Substitutions in an antibody Fv against Lmo1659

The antibody Fv covers a surface of the bacterial protein Lmo1659 that consists mostly of loops, with a few strand residues, and mixes charged and aromatic side chains. All structures and effects described here are computed rather than measured.

Target sequence: MITYYFNNKADDKGRHEVHERTCRYLPENKTEIGVFSSCQDAIRQAKLQHFQKEFDGCFWCSRSCHKG

Starting Fv: VH: EVQLVESGGGLVQPGGSLRLSCAASGFTFSSFSMNWVRQAPGKGLEWVGEIYPKSSFYTTHYAESVKGRFTISRDDSKNSLYLQMNSLKTEDTAVYYCARSPFQVIGGRIEVPPGVPWGQGTTVTVSS VL: DIVMTQTPLSLSVTPGQPASISCKSSQSFSDKKGLLLFNWVLQKPGQSPQRLIYEVSKRASGVPDRFSGSGSGTDFTLKISRVEAEDVGVYYCMQSVPTTTFGQGTKLEIK

Folding the sequences together gives this model.
């Protein structure tokens, strides 16, 4: 279980990158999603709270959720 | 004129403790992750651990060889980095360098700053 | 854990001759972030390490143009077109993805 955040700035494809609290690439301008056991659960919750936003997992800390 | 100056090295017996300090100047210390790197006599460079900025919650990571024995901390108001070394072993004998992260994350992007800000090192000798 | 393997570990070169050092990563970095964070570091005798090449192929300030870096995927190379006496030292490849890892070092000596 770890806290997840998303980058408030979207990437070039309009996706907000999702990171674990301990990620080396955690952005300073971010929004807390909550505490989850997987990036899949974190992204599911983020979509519910921000259904107009799109999300992508960080390549390094959330690899299984990373789409590129 | 980035400067990093390590101190606190010395001779200590196995099982002992020692605290290293690193004084930083010439850059915005609070914005960087900071590293400890060591070099045993006649050996290569070995990463010891890292501490992130306040914006990343001062998260720490350690090499397996030191995990549970070493603790990295920082005091941004004093521009200082620390390494608390407990349960020291003879294989911890090395020159210990303080090093600024080779990059920052600014606005969600990786920025590679100029220079290579490493200190001159402080020597730790662990022996009977 | 990512392992960085350098070859050779020791190199003895006549002045004026070329030298080449290889670094192989145990994992490929398919993301540009990995390439941005690949460096070569030189430690001259009695000195602290200093950055030589960053972002795979970019020379740090003050580094002569006889030094060049290249590579992608898992394979990276540092080349010195003409070795000079001041080039002696230990060369390390280095990456920070996500934690910092060094190669074992390549000691360059003048023959």
């Amino acid at each position: 279980m770890i806290t997840y955040y998303f980058n408030n700035k979207a990437d070039d494809k309009g996706r907000h990158e999702v990171h674990e609290r301990t990620c080396r690439y955690l952005p300073e301008n971010k929004t807390e999603i909550g505490v989850f056991s997987s990036c899949q659960d974190a992204i599911r919750q983020a979509k519910l709270q921000h259904f107009q936003k799109e999300f992508d997992g960080c390549f390094w800390c959330s690899r299984s959720c990373h789409k590129g | 004129e980035v400067q990093l100056v390590e101190s606190g090295g010395g001779l200590v017996q196995p099982g002992g403790s020692l605290r290293l300090s690193c004084a930083a100047s010439g850059f915005t210390f609070s914005s960087f992750s900071m590293n400890w790197v060591r070099q045993a006599p006649g050996k290569g460079l070995e990463w010891v651990g890292e501490i992130y900025p306040k914006s990343s919650f001062y998260t720490t990571h350690y090499a397996e060889s030191v995990k549970g024995r070493f603790t990295i901390s920082r005091d941004d108001s004093k521009n200082s980095l620390y390494l608390q070394m407990n349960s020291l072993k003879t294989e911890d004998t090395a020159v210990y360098y303080c090093a600024r992260s080779p990059f920052q994350v600014i606005g969600g992007r990786i920025e590679v700053p100029p220079g290579v800000p490493w200190g001159q090192g402080t020597t730790v000798t662990v022996s009977s | 854990d990512i392992v960085m393997t350098q070859t050779p570990l020791s190199l003895s070169v006549t002045p004026g001759q070329p030298a080449s050092i290889s670094c192989k990563s145990s994992q490929s970095f398919s993301d540009k972030k990995g390439l941005l964070l690949f460096n070569w570091v030189l430690q001259k005798p009695g000195q602290s390490p200093q950055r030589l090449i960053y972002e795979v192929s970019k020379r740090a300030s003050g580094v002569p143009d006889r030094f060049s870096g290249s590579g992608s995927g898992t394979d990276f190379t540092l080349k010195i077109s003409r070795v000079e006496a001041e080039d002696v030292g230990v060369y390390y490849c280095m990456q920070s993805v996500p934690t910092t890892t060094f190669g074992q070092g390549t000691k360059l000596e003048i023959k």

The prefixes H: and L: mark the binder's heavy and light chains, and unprefixed residues belong to the target. Numbering is sequential along each chain. Each design is made from, and compared with, the incumbent, the best design so far.

The first design is H:S101Y+L:D31L+L:V97L. In the starting Fv, H:S101 hydrogen-bonds to R24, L:D31 lies against F59 and L:V97 against W60. The mutant's predicted binding is greatly diminished. It cannot be placed reliably on the target, so no contacts explain the loss.

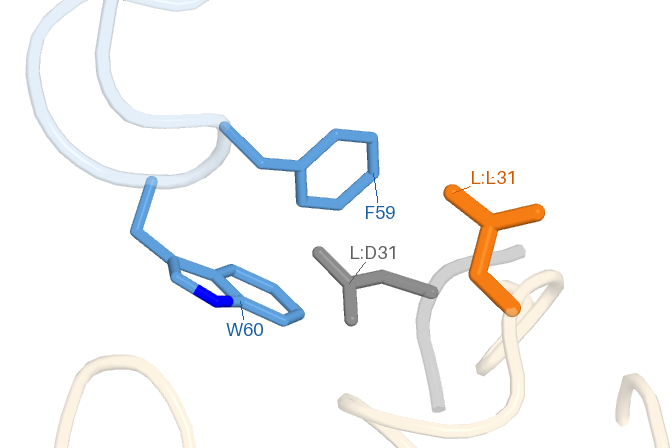
L:D31L near F59 and W60, laid onto the earlier design's pose, with the old side chain gray, the new one orange and target residues blue. In every panel, a dashed line is a polar contact in that particular model; the text follows the consensus of the predictions, so the two can differ.

H:F103M replaces a CDR-H3 ring that rests on R24 and Y25. If this substitution is made, binding is likely to be poorer. No dependable binding geometry emerges, but a flat ring plausibly suits the planar groups of arginine and tyrosine better than flexible methionine does.

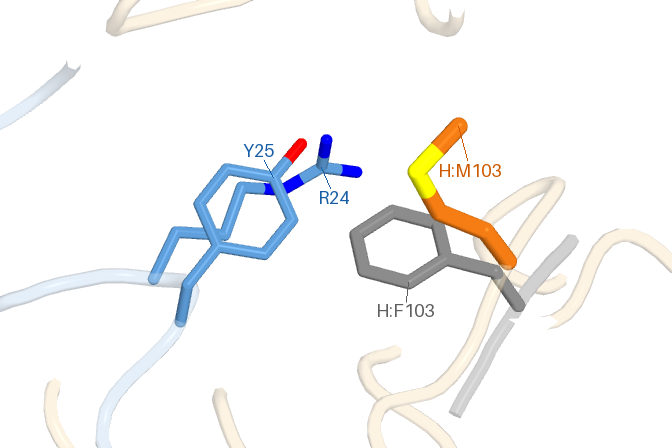
H:F103M with R24 and Y25.

L:V97G removes the CDR-L3 side chain that contacts W60. Predicted affinity improves over the incumbent, and the substitution is carried forward. The glycine backbone hydrogen-bonds to R24 and Y25. Backbone bonds also form from L:S96 to R24 and from H:G108 to N7, and H:V105 meets P27, while H:S101 loses its bond to R24. Glycine probably lets the loop's main chain settle against the target, which appears to outweigh the lost packing.

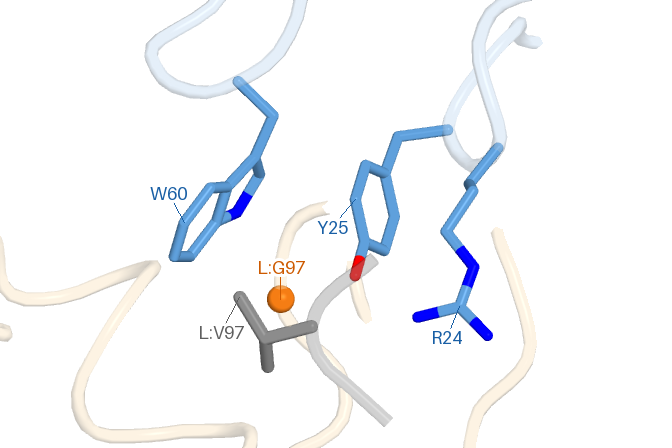
L:V97G with R24, Y25 and W60.

The next design is H:Y52R+L:D31H+L:G97M. In the incumbent, H:Y52 contacts C23 and R24 and bonds to the R24 backbone, L:D31 touches F59 and bonds to H66, and L:G97 bonds to R24 and Y25. This mutant's computed binding is much weaker, and its placement is uncertain. An arginine beside R24 may be repelled, although that change is not tested alone.

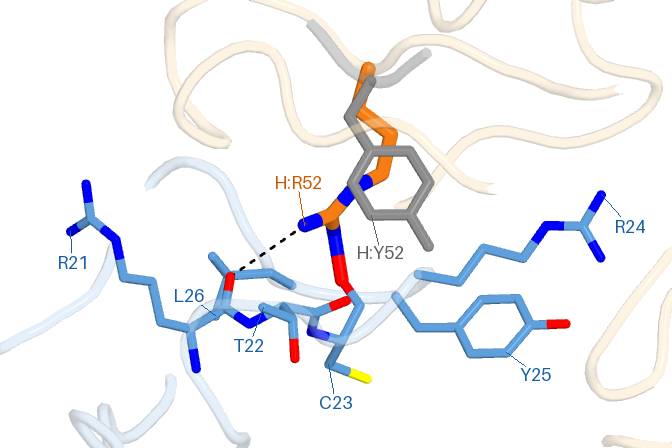
H:Y52R with the target segment from R21 to L26.

L:K32P+L:S96D alters a lysine with no stable target contact and a serine whose backbone bonds to R24 and Y25. With this pair, binding is likely to be better, and the design becomes the incumbent. L:D96 forms a salt bridge with R24 and keeps the backbone bond to Y25, while the bond to N7 passes from H:G108 to H:G107. The new charge pair is a plausible cause, though L:P32, which also lacks a stable contact, could help by stiffening CDR-L1.

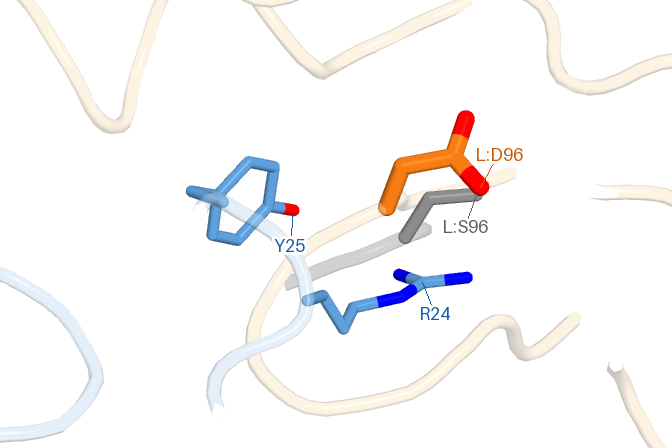
L:S96D with R24 and Y25.

H:F57E+H:F103M replaces two rings, the first lying among Y5, R21, L26 and K30 and the second on R24 and Y25. Modelled affinity falls far below the incumbent's. H:E57 only grazes R21, H:M103 holds no lasting contact, and the contacts of H:T59 with T22 and H:G107 with N7 disappear. Despite the nearby positive charges, the site around H:F57 seems to need nonpolar packing, but H:M103, already unfavorable alone, may account for part of the loss.

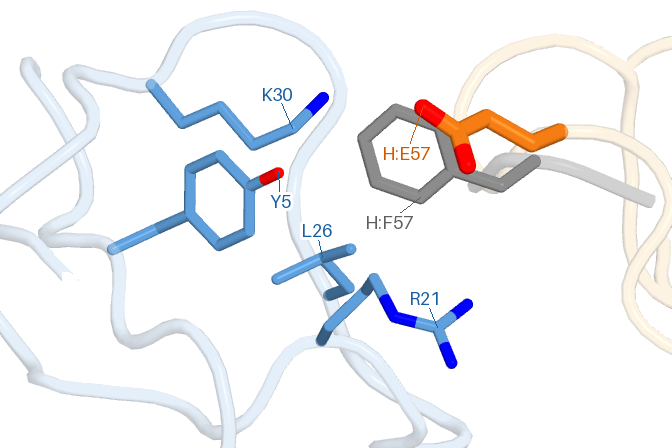
H:F57E with Y5, R21, L26 and K30.

H:S55W+H:S56L+H:T59L enlarges three CDR-H2 residues. H:S55 touches E28 and makes a backbone bond to K30, H:S56 brushes L26, and H:T59 sits against T22. The mutant's predicted binding is sharply diminished. The new residues keep these contacts, and H:L56 packs more fully on L26, but H:F57 loses L26 and K30, and H:G107 loses N7. The added bulk probably displaces the phenylalanine.

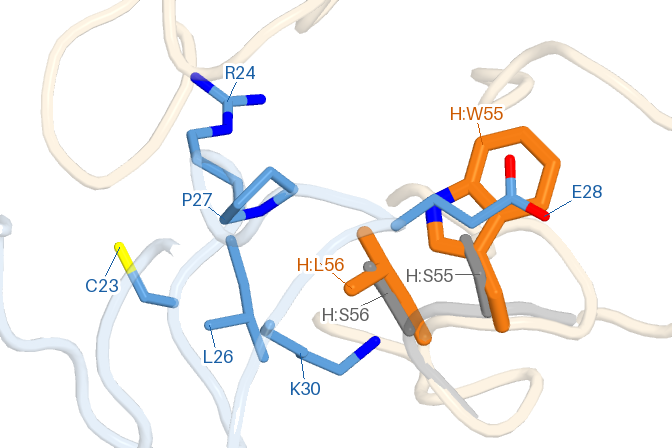
H:S55W+H:S56L with C23, R24, L26, P27, E28 and K30.

H:E50Q neutralizes a CDR-H2 glutamate that forms a salt bridge with R24. If it is made, binding is likely to be far poorer. The complex has no trustworthy predicted arrangement. Because glutamine is nearly the same size as glutamate, the result points to the negative charge as the important feature.

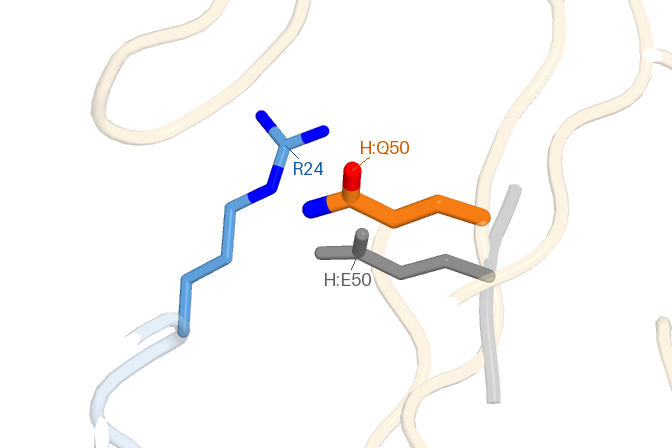
H:E50Q with R24.

L:D31H+L:D96A+L:G97P changes the aspartate touching F59 and H66, the aspartate paired with R24, and the glycine bonded to R24 and Y25. Expected affinity is greatly reduced relative to the incumbent. L:H31 preserves its predecessor's contacts. L:A96 makes only a backbone bond to R24, L:P97 trades the glycine's bonds for contact with W60, and the backbone bonds from L:T99 to R24 and H:G107 to N7 are lost. The damage therefore probably lies in the CDR-L3 network around R24 and Y25.

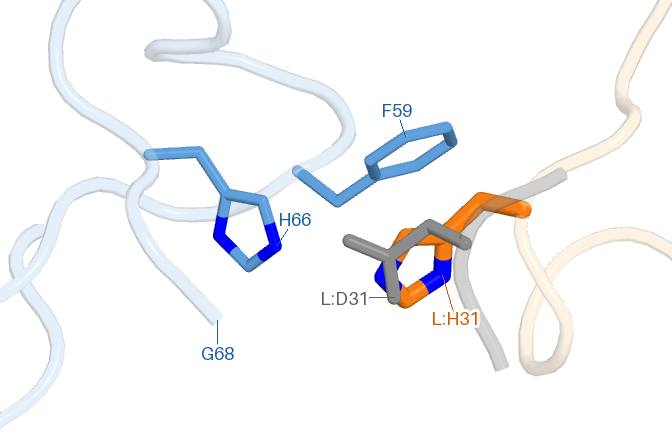
L:D31H with F59, H66 and G68.

In H:P53K+H:S101T+H:G108L, the first two original residues have no persistent target contact, and the glycine only skims N7, K9, A10 and D11. The mutant's computed binding is enhanced, and all three substitutions are kept. H:K53 forms a salt bridge with E28, H:L108 packs against K9, A10 and D11, and H:T101 lightly touches R24. The lysine and leucine seem to extend the interface, but their individual contributions are unresolved.

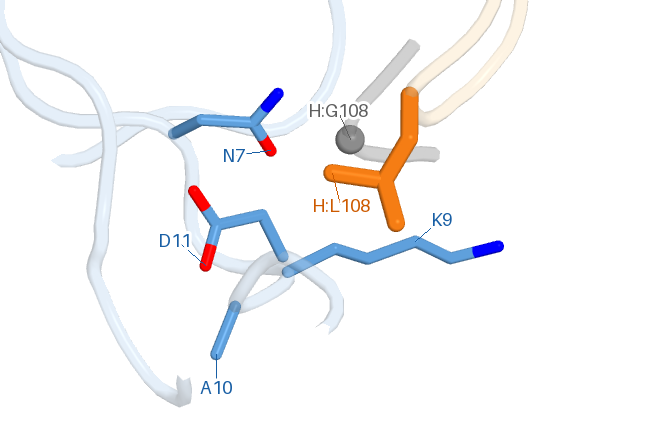
H:G108L with N7, K9, A10 and D11.

H:F57L+H:F103Y+L:T99Q changes the ring among Y5, R21, L26 and K30, the ring on R24 and Y25, and a threonine whose backbone bonds to R24. With these substitutions, binding is likely to be much poorer. No reliable pose is available to show why, although both phenylalanine replacements would ordinarily count as conservative.

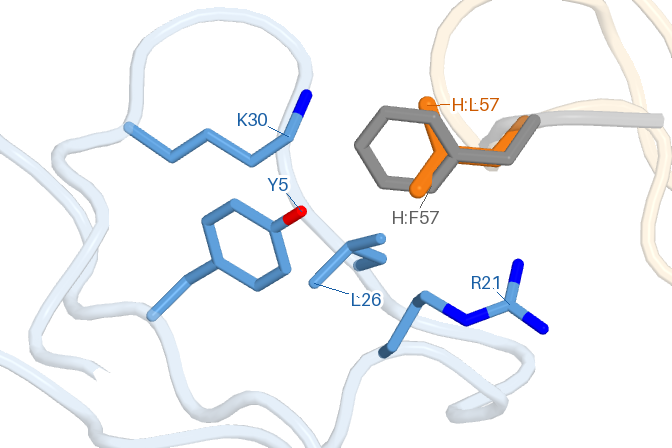
H:F57L with Y5, R21, L26 and K30.

L:G97P, now made alone, replaces the glycine bonded to R24 and Y25. Predicted affinity is diminished versus the incumbent. Proline contacts R24 but makes neither backbone bond. CDR-H2 gains hydrogen bonds to the main chain of C23 and L26, yet the salt bridges from H:K53 to E28 and L:K33 to D11 break, and L:L37 leaves Y25. Proline is rigid and lacks an amide hydrogen, so it probably cannot reproduce the glycine's backbone fit.

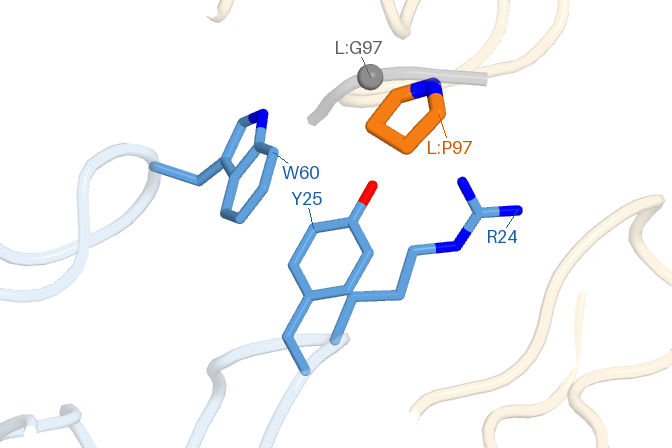
L:G97P with R24, Y25 and W60.

L:S30R+L:L37N+L:G97D alters a serine just reaching F59, a leucine resting on Y25, and the same glycine. This mutant's modelled binding is far weaker. L:R30 bonds to the W60 backbone and L:P98 gains a backbone bond to R24, but L:N37 merely grazes W60 and L:D97 finds no stable partner. L:D96 loses its bond to Y25, and the bridges to E28 and D11 break. Loosening the hold on Y25 from several sides is a likely cause.

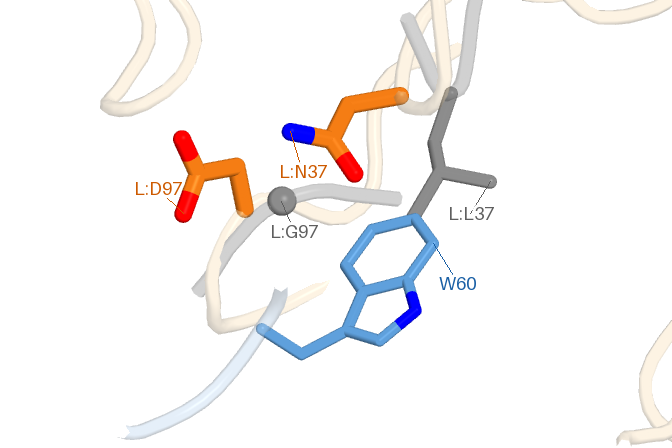
L:L37N+L:G97D near W60, with the old binder laid onto the new pose.

L:P98L replaces a CDR-L3 proline lying against W60. If it is made, binding is likely to be poorer. Leucine retains that contact and adds a backbone bond to R24, and L:D31 also reaches W60. However, L:G97 loses its bond to R24, H:Y52 leaves C23, and L:K33 parts from D11. Proline here may hold the neighboring glycine in position.

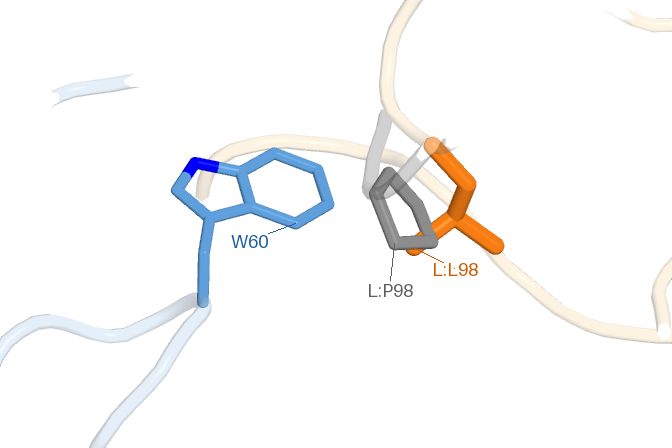
L:P98L with W60.

H:I110T puts a smaller, polar residue in place of a CDR-H3 isoleucine that contacts Y25. Predicted affinity is about the same, and the incumbent stays. Threonine scarcely reaches Y25, suggesting that this particular contact contributes little.

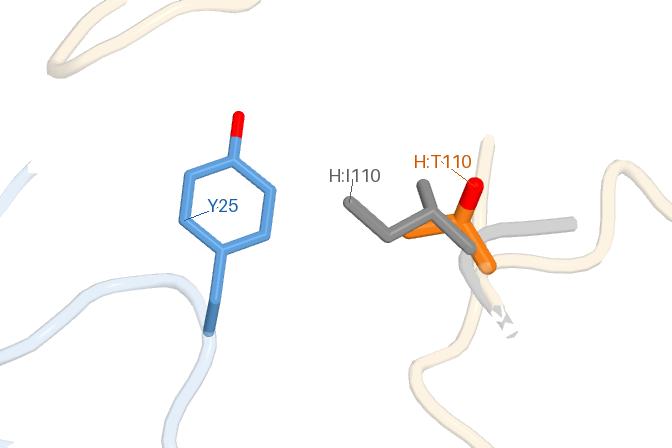
H:I110T with Y25.

The best design overall is H:P53K+H:S101T+H:G108L+L:K32P+L:S96D+L:V97G. It is predicted to bind far better than the starting Fv, with moderate confidence in the modelled interface.

Final Fv: VH: EVQLVESGGGLVQPGGSLRLSCAASGFTFSSFSMNWVRQAPGKGLEWVGEIYKKSSFYTTHYAESVKGRFTISRDDSKNSLYLQMNSLKTEDTAVYYCARTPFQVIGLRIEVPPGVPWGQGTTVTVSS VL: DIVMTQTPLSLSVTPGQPASISCKSSQSFSDPKGLLLFNWVLQKPGQSPQRLIYEVSKRASGVPDRFSGSGSGTDFTLKISRVEAEDVGVYYCMQDGPTTTFGQGTKLEIK

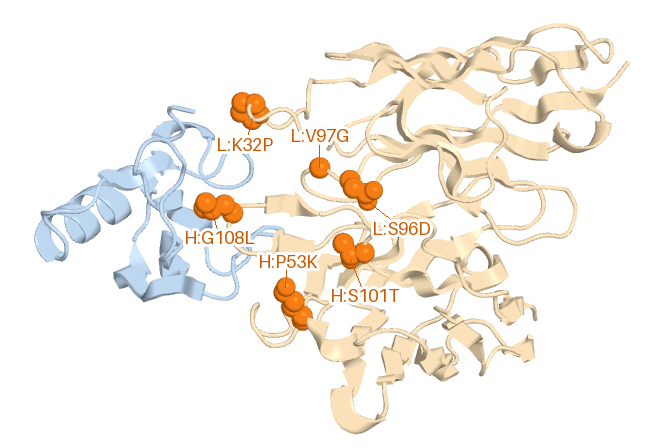
The final complex, with the target pale blue, the binder pale orange and side chains that differ from the start as orange spheres.

The predictions favor a binder organized around R24 and Y25. R24 is best served by acidic side chains at H:50 and, with less direct evidence, L:96, flanked by the rings of H:Y52 and H:F103. Glycine at L:97 and proline at L:98 appear to present the CDR-L3 backbone to both target residues, while L:L37 supplies nonpolar packing on Y25. Further out, the favored residues are phenylalanine at H:57 against Y5, R21, L26 and K30 and, on the evidence of one combined design, lysine at H:53 facing E28 and leucine at H:108 over K9 to D11. Position H:110 tolerates threonine. The predictions disfavor neutralizing the partners of R24, replacing the interface rings, crowding CDR-H2 around H:F57, and giving L:97 any of the side chains tried.